Mutating a minibinder against a cyanobacterial RNase A-like protein

The target is an RNase A-like domain-containing protein from Cyanophyceae, possibly just one domain of it: MSNSSPLVPGGGLTSHEQAGGHTLAKHVALTEAELANRLANDPKPMITSTFCDRSTAETTISEAIQANELLISAWLSKNPTQALRIRYNFSSPIGISLARSATNTLPANRVSVVLKPDANSPLGYYILTAYPEP

The starting design is an 88-residue minibinder: MYRLSRRSRRRFARQARRYRRLVARKLRSLRGSGRSEAELADIVTRLAIRVMRDEGYDLQDDDPEALAFFLYMVRWGKRAVRRWLAAQ

Here is the predicted structure of the unmutated complex.
């Protein structure tokens, strides 16, 4: 392997961001102050959250995709128009979250990944967003 | 307040009952653990997140009534923690 950490399928999160995703922009390596600021400025989310770093995001999202390969294949075989959400649990924290109305962050040990169908992608999808959750 | 249909009120009532049972069971399991009010508040907040996730809500971008319901559960859970601690 040319690198020690695998990237998500399709050329890593950067390629998915170029296709329309926002994982890197919204959910990677944010500080607690940035999480709080997002809650203060956006009334919609119940939580904000961040992977510890880019490498963790790439690794944990890749593991979630791999663990859900059968679900993803079944979803794609139906020529879907709707997004698919997959999840995966880890034995240790992969990031932190801040819930609306909370004063302290919570460790997060699971990942949620939203895939959008994309007929122009060799994968048949791109990653719209992914984030840790407690 | 929000426009709540009869169907939505019934769904939230069921989900609230589930949440309350989870909180009660979790607090019983933690008897004697020495956890602080802040730690217990985090635990009941995590249970509210679990209910929202398991019921298929979008934690990042759902309807305002879902957000209000989440906040209701968190508030209820934190009050339950305070009552439970006072009874210890």

The binder docks through its third and fourth helices and the loop between them. Helix 3 lies against target M46, I47, L106 and P134, and its R53 pairs with target E133. In the loop, D58 forms a salt bridge with target R85, and L59 makes a backbone hydrogen bond with target M46. Helix 4 covers target M46, R100 and S101.

All structures and outcomes here come from computation, with no assay behind them. Each mutant is built on, and compared with, the incumbent, the best design so far.

Mutant 1 combines Q60→E, D62→P and F70→Y. Q60 hydrogen-bonds to the backbone of target I47 and touches Y131, D62 grazes target M46, and F70 rests on that methionine. Predicted affinity rises, and all three mutations pass into the new incumbent. E60 reaches target H27 and R38, P62 lies against target K44 and M46, and Y70 adds a hydrogen bond to the target R100 backbone. Binder D42 also gains hydrogen bonds to target T103 and N104, while D61 loses a salt bridge to target K44. The added polar contacts may explain the gain, but no single mutation can be credited.

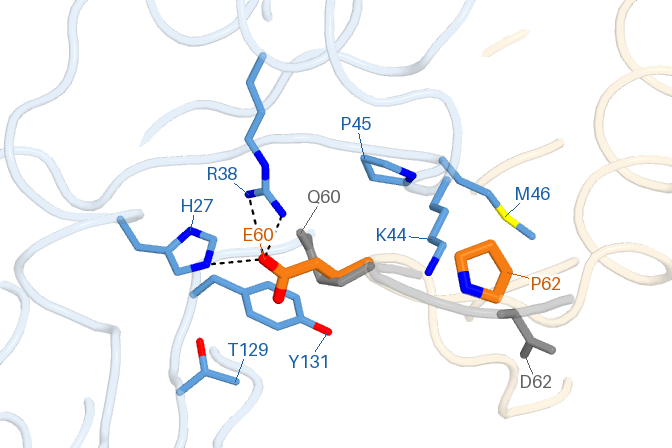
Q60→E and D62→P near target H27, R38, K44 and M46, with old side chains gray, new ones orange and target residues blue. Here and below, any dashes link polar atoms that lie close in one sampled model; the discussion ignores those that don't recur across predictions.

Mutant 2 is L71→F, at a helix 4 leucine that only brushes target R100 and S101 in the incumbent. It scores below the incumbent. The ring settles against R100, and binder D61 regains target K44 as L67 loses it. These contacts do not clearly explain the drop.

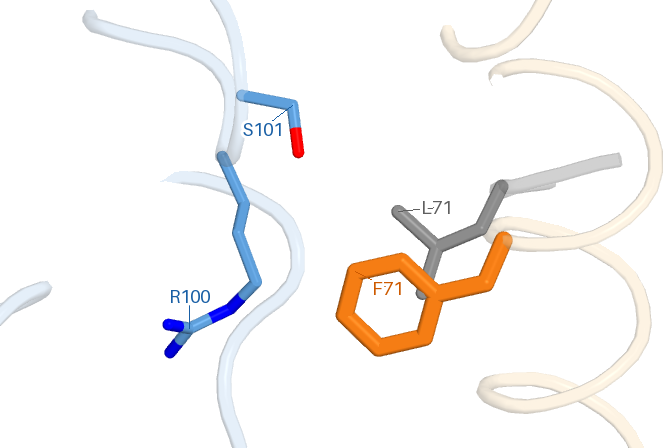
L71→F beside target R100 and S101.

Mutant 3 carries D42→I, L59→M and L67→Q. D42 hydrogen-bonds to target T103 and N104, L59 lies on target I47, and L67 touches target K44. The calculation disfavors the set. M59 keeps the backbone bond and Q67 shifts to target M46, but I42 hardly reaches the target. Losing the aspartate's hydrogen bonds is a plausible cause, though not an isolated one.

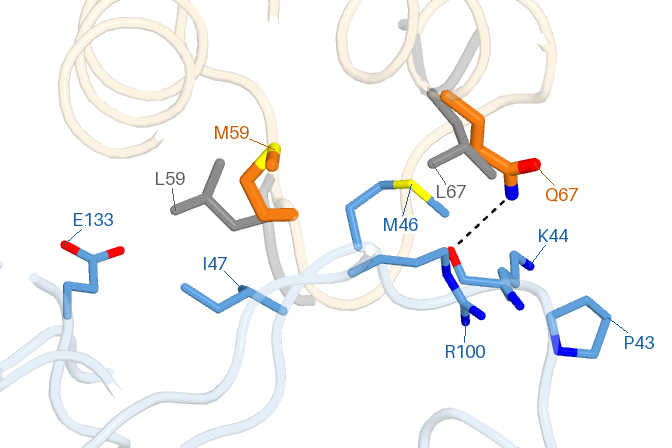
L59→M and L67→Q near target K44, M46 and I47.

Mutant 4 brings R46→V, M52→Y and L59→N. In helix 3, R46 touches target L106 and M52 touches target M46, while L59 ties the loop to the target backbone. Predicted binding is much weaker. V46 meets target P134 instead, Y52 stays on M46, and N59 remains by I47 without the backbone bond. That lost bond, along with a polar amide against a hydrophobic residue, may account for part of the damage.

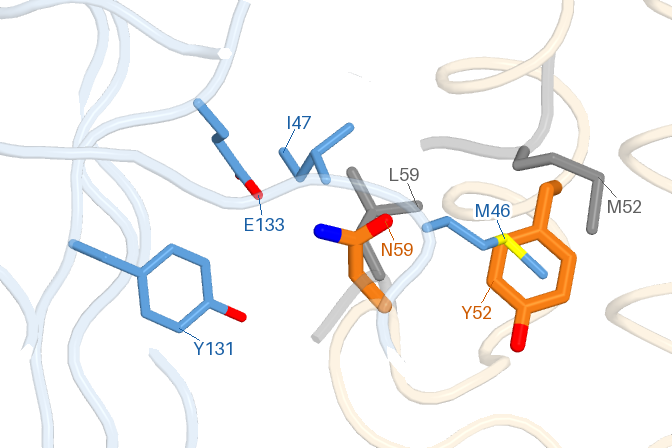
L59→N and M52→Y with target M46, I47, Y131 and E133.

Mutant 5 is R46→Y alone, replacing the arginine that leans on target L106. The calculation favors it, and it becomes the incumbent. Y46 fits against target A99, A102 and L106 and hydrogen-bonds to the backbone at S97, A99 and N104. Tyrosine probably suits this spot because its rigid ring covers nonpolar surface while holding a hydroxyl within reach of the target's main chain.

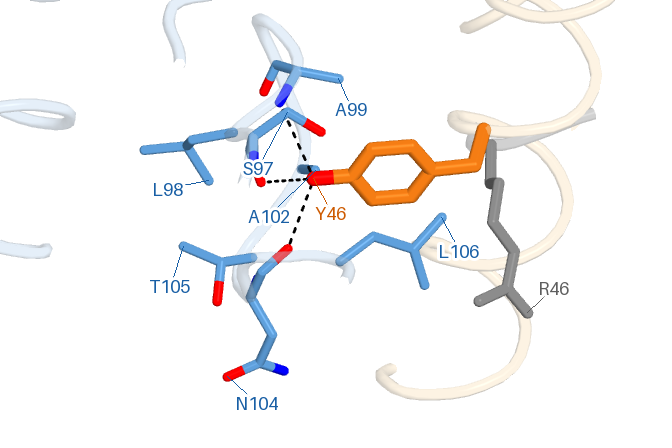
R46→Y among target S97, A99, A102, N104 and L106.

Mutant 6 introduces L59→T, E60→D and A66→L. L59 contacts target I47 and E133, E60 hydrogen-bonds to target H27 and touches Y131, and A66 skims target M46. Predicted affinity falls. T59 retains the backbone bond but leaves I47 and E133, D60 keeps only Y131, and L66 presses on M46. Binder D58 also loses its salt bridge to target R85. The loop seems less well seated, perhaps because threonine cannot fill the leucine's space.

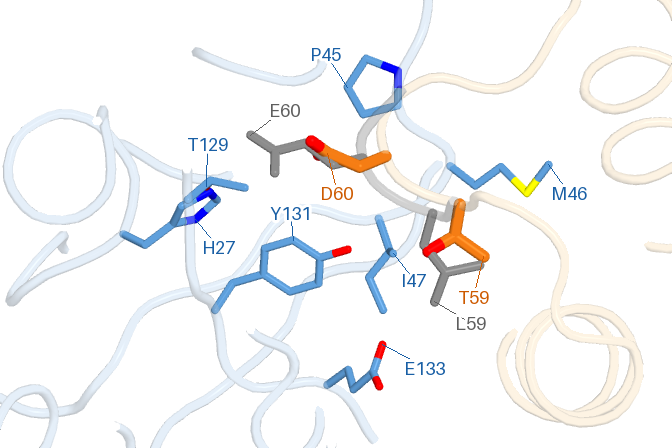
E60→D and L59→T near target H27, I47, Y131 and E133.

Mutant 7 makes the single change D42→M. The aspartate sits against target A102 and T103, bonding to the backbone at T103 and to both backbone and side chain at N104. The swap is predicted to be damaging. M42 touches N104 and L106 but forms no hydrogen bonds, suggesting that nonpolar contact is a poor substitute for a carboxylate at this target loop.

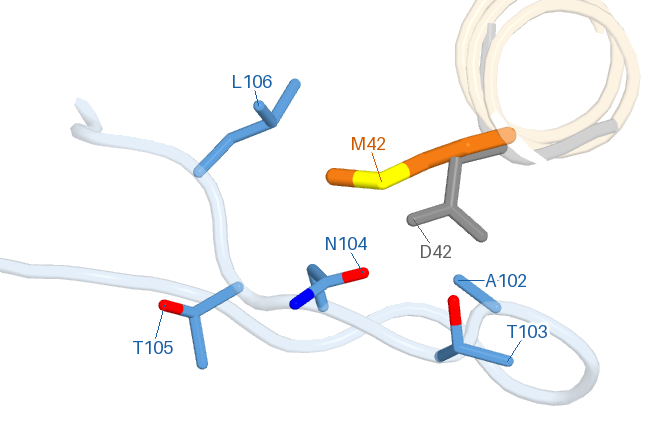
D42→M beside target A102, T103, N104 and L106.

Mutant 8, F69→T, alters a helix 4 residue with no consistent target contact. Predicted binding is essentially unchanged, and the incumbent stays. T69 is likewise off the interface, which probably explains the tolerance, although binder L71 slips away from target R100.

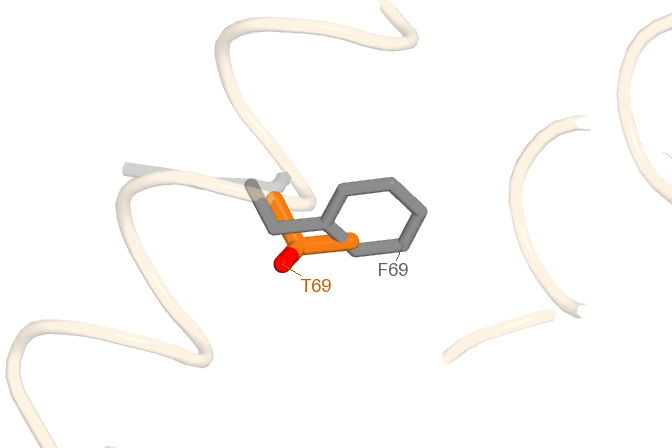
F69→T, with no target residue near enough to draw.

Mutant 9 joins I49→K, D58→H and E60→L. I49 nestles among target M46, I47, A99 and P134, D58 pairs with target R85, and E60 bonds to target H27. It scores far below the incumbent. The prediction finds no reliable docking arrangement, so new contacts cannot be read. Putting a charge in a hydrophobic patch and removing two acids that face a basic surface could each contribute.

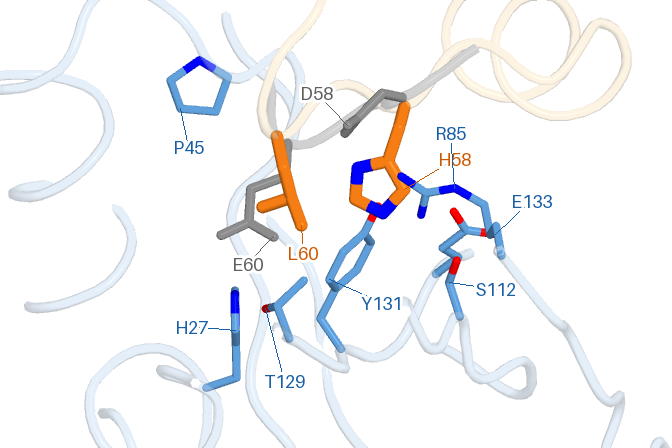
E60→L and D58→H, laid onto the incumbent's pose, near target H27, R85 and Y131.

Mutant 10 combines Y46→F, E60→D and Y70→K. Y46 bonds to the target backbone at S97, A99 and N104, E60 reaches target H27, and Y70 covers target M46 and R100 while bonding to the R100 backbone. Predicted affinity falls sharply. Again the binder's placement is too uncertain to interpret. Both tyrosine hydroxyls are gone and a lysine now sits near a target arginine, but these possible causes cannot be separated.

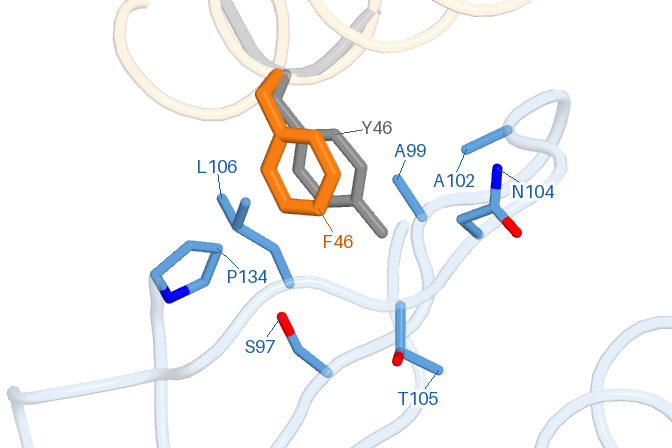
Y46→F, laid onto the incumbent's pose, with target S97, A99, N104 and L106.

Mutant 11 has I49→M, L59→M and V74→S. I49 and L59 both contact target I47, with I49 also reaching A99 and P134, and V74 grazes target S101. This combination is disfavored by the calculation. S74 gains a hydrogen bond to S101 and both methionines touch M46 and I47, but M49 lets go of A99 and P134, and M59 of E133. Flexible methionines may fit here less snugly than branched side chains.

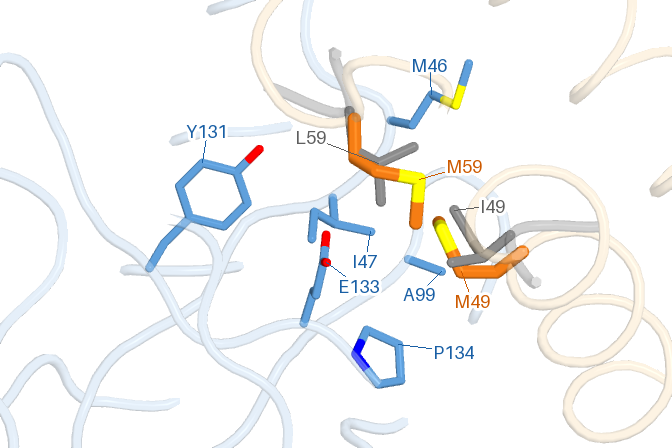
L59→M and I49→M around target M46, I47, A99, E133 and P134.

Mutant 12 is I49→L, an isomer swap at the residue lodged among target M46, I47, A99 and P134. It is predicted to be tolerated, with no clear gain, so I49 stays. Leucine keeps those contacts apart from A99, and binder T45 picks up target S101. A branched hydrophobe of this size appears sufficient.

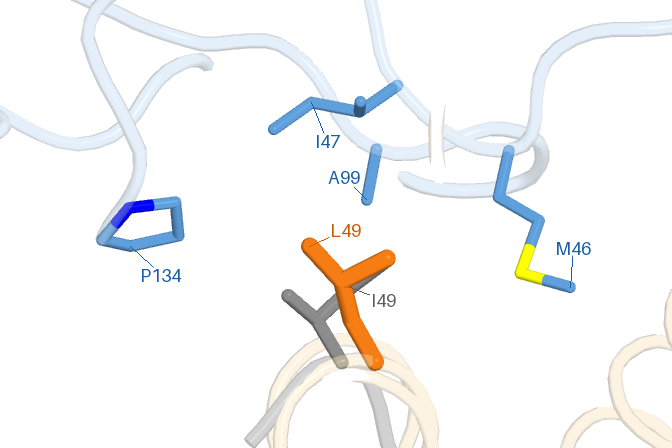
I49→L among target M46, I47, A99 and P134.

Mutant 13, D42→L, returns to the aspartate that bonds to target T103 and N104. Predicted binding is far weaker. L42 touches A102 and N104 but cannot replace the hydrogen bonds, consistent with the isoleucine and methionine mutants. The contacts do not show why leucine costs more than those do.

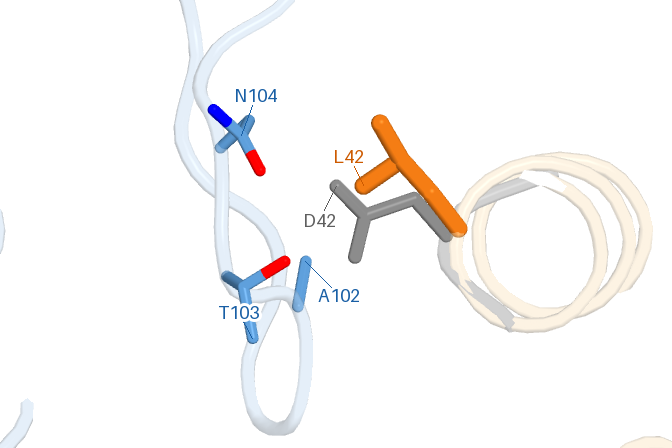
D42→L against target A102, T103 and N104.

Mutant 14 is A66→S, at a helix 4 alanine on the fringe of target M46. It scores about level with the incumbent and is not kept. Serine is just as peripheral, so its hydroxyl probably has little to gain or disturb.

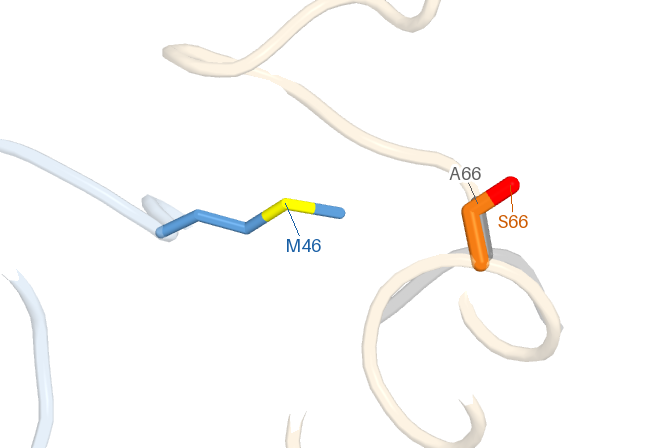
A66→S next to target M46.

Mutant 15, Y46→L, replaces the tyrosine that spans target A99, A102 and L106 and bonds to the nearby backbone. Predicted affinity drops. L46 touches only L106, much as the original arginine does. Hydrophobicity alone seems insufficient without the tyrosine's reach and hydroxyl.

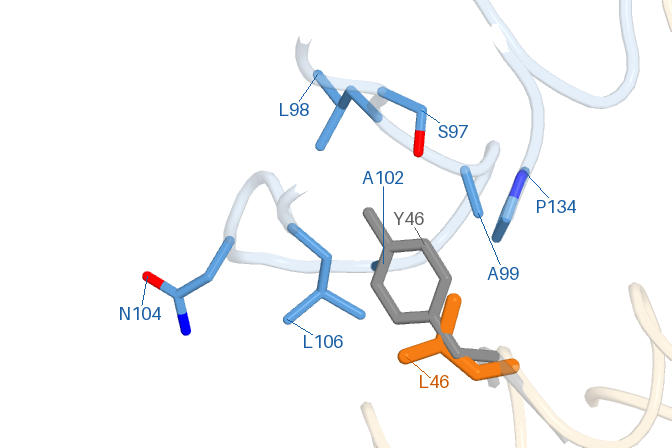
Y46→L with target S97, A99, A102, N104 and L106.

Mutant 16 groups Y46→Q, M52→K and Y57→R. Y46 holds the target stretch from S97 to L106, M52 rests on target M46, and Y57 is marginally in touch with target R87. The result scores below the incumbent. K52 and R57 keep the same neighbors, whereas Q46 retains only L106 and, though polar, makes none of the backbone bonds. That loss probably contributes, and the added positive charges may too.

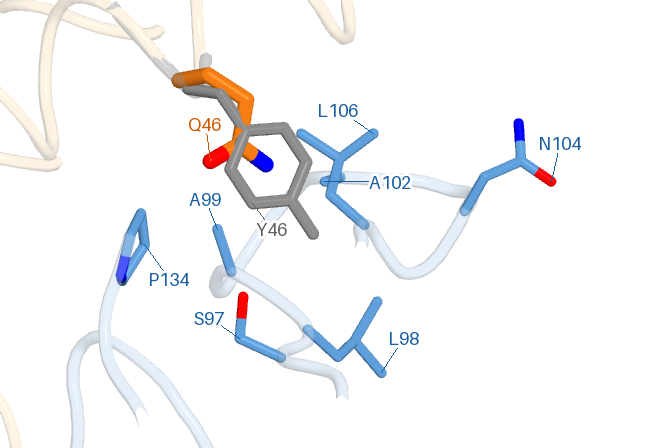
Y46→Q near target S97, A99, N104 and L106.

Mutant 17 carries R53→E, P62→R and Y70→H. R53 sits close to the like-charged target R110 and bonds to the target P134 backbone, P62 lies on target K44 and M46, and Y70 contacts target M46 and R100. The calculation strongly disfavors it. E53 forms a salt bridge with R110 but loses the P134 bond and now faces the acidic E133. R62 keeps only K44, and H70 only M46. The charge reversal apparently trades one repulsion for another, while the other mutations shed contacts of their own.

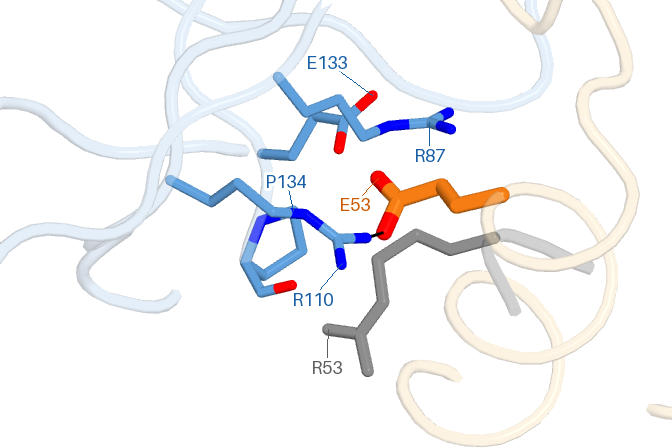
R53→E with target R87, R110, E133 and P134.

Mutant 18 is E60→D by itself, shortening the acid that bonds to target H27 and touches Y131. Predicted affinity holds about steady, and E60 stays. D60 keeps Y131 and exchanges the H27 bond for a salt bridge with target R38. Either acid seems to serve, which suggests that the losses in mutants 6 and 10 come mainly from their other mutations.

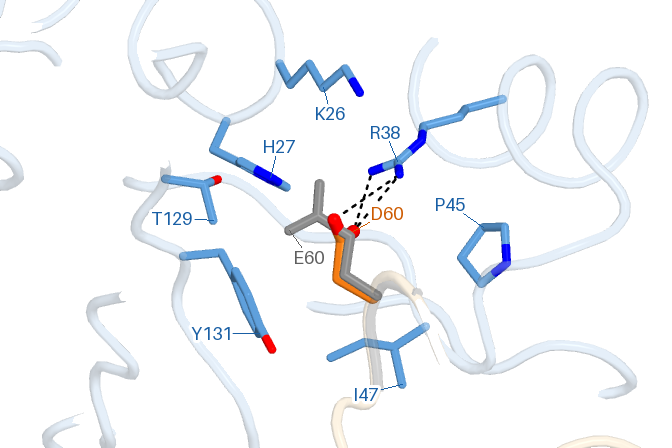
E60→D near target H27, R38 and Y131.

The best design overall is mutant 5, carrying R46→Y, Q60→E, D62→P and F70→Y, with a confidently modelled interface and predicted binding far stronger than the start's: MYRLSRRSRRRFARQARRYRRLVARKLRSLRGSGRSEAELADIVTYLAIRVMRDEGYDLEDPDPEALAFYLYMVRWGKRAVRRWLAAQ

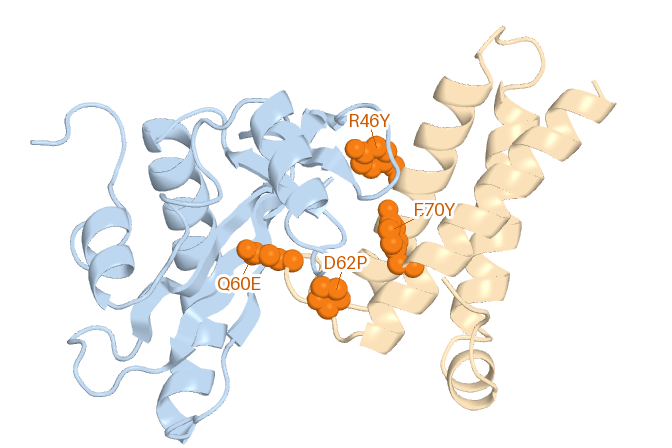
The final complex, with the target pale blue, the binder pale orange and side chains that differ from the start as orange spheres.

Against this target, the predictions favor hydrogen bonds to the backbone between target S97 and N104, next to hydrophobic cover of target M46 and I47. The clearest evidence, from single mutations, is for aspartate at binder position 42 and tyrosine at 46. Binder position 49 accepts isoleucine or leucine, and 60 accepts either acid. Positions 66 and 69 tolerate the small polar residues tried.

Other binder preferences rest on combined mutations and are less certain: leucine at 59 with its backbone bond intact, aspartate at 58 facing target R85, proline at 62, and tyrosine at 70 reaching the target R100 backbone. The predictions argue against nonpolar residues at 42, leucine at 46 and phenylalanine at 71. More tentatively, they discourage charge in the hydrophobic patch at 49, and reversing the charge at 53, which lies beside both an acidic and a basic target residue.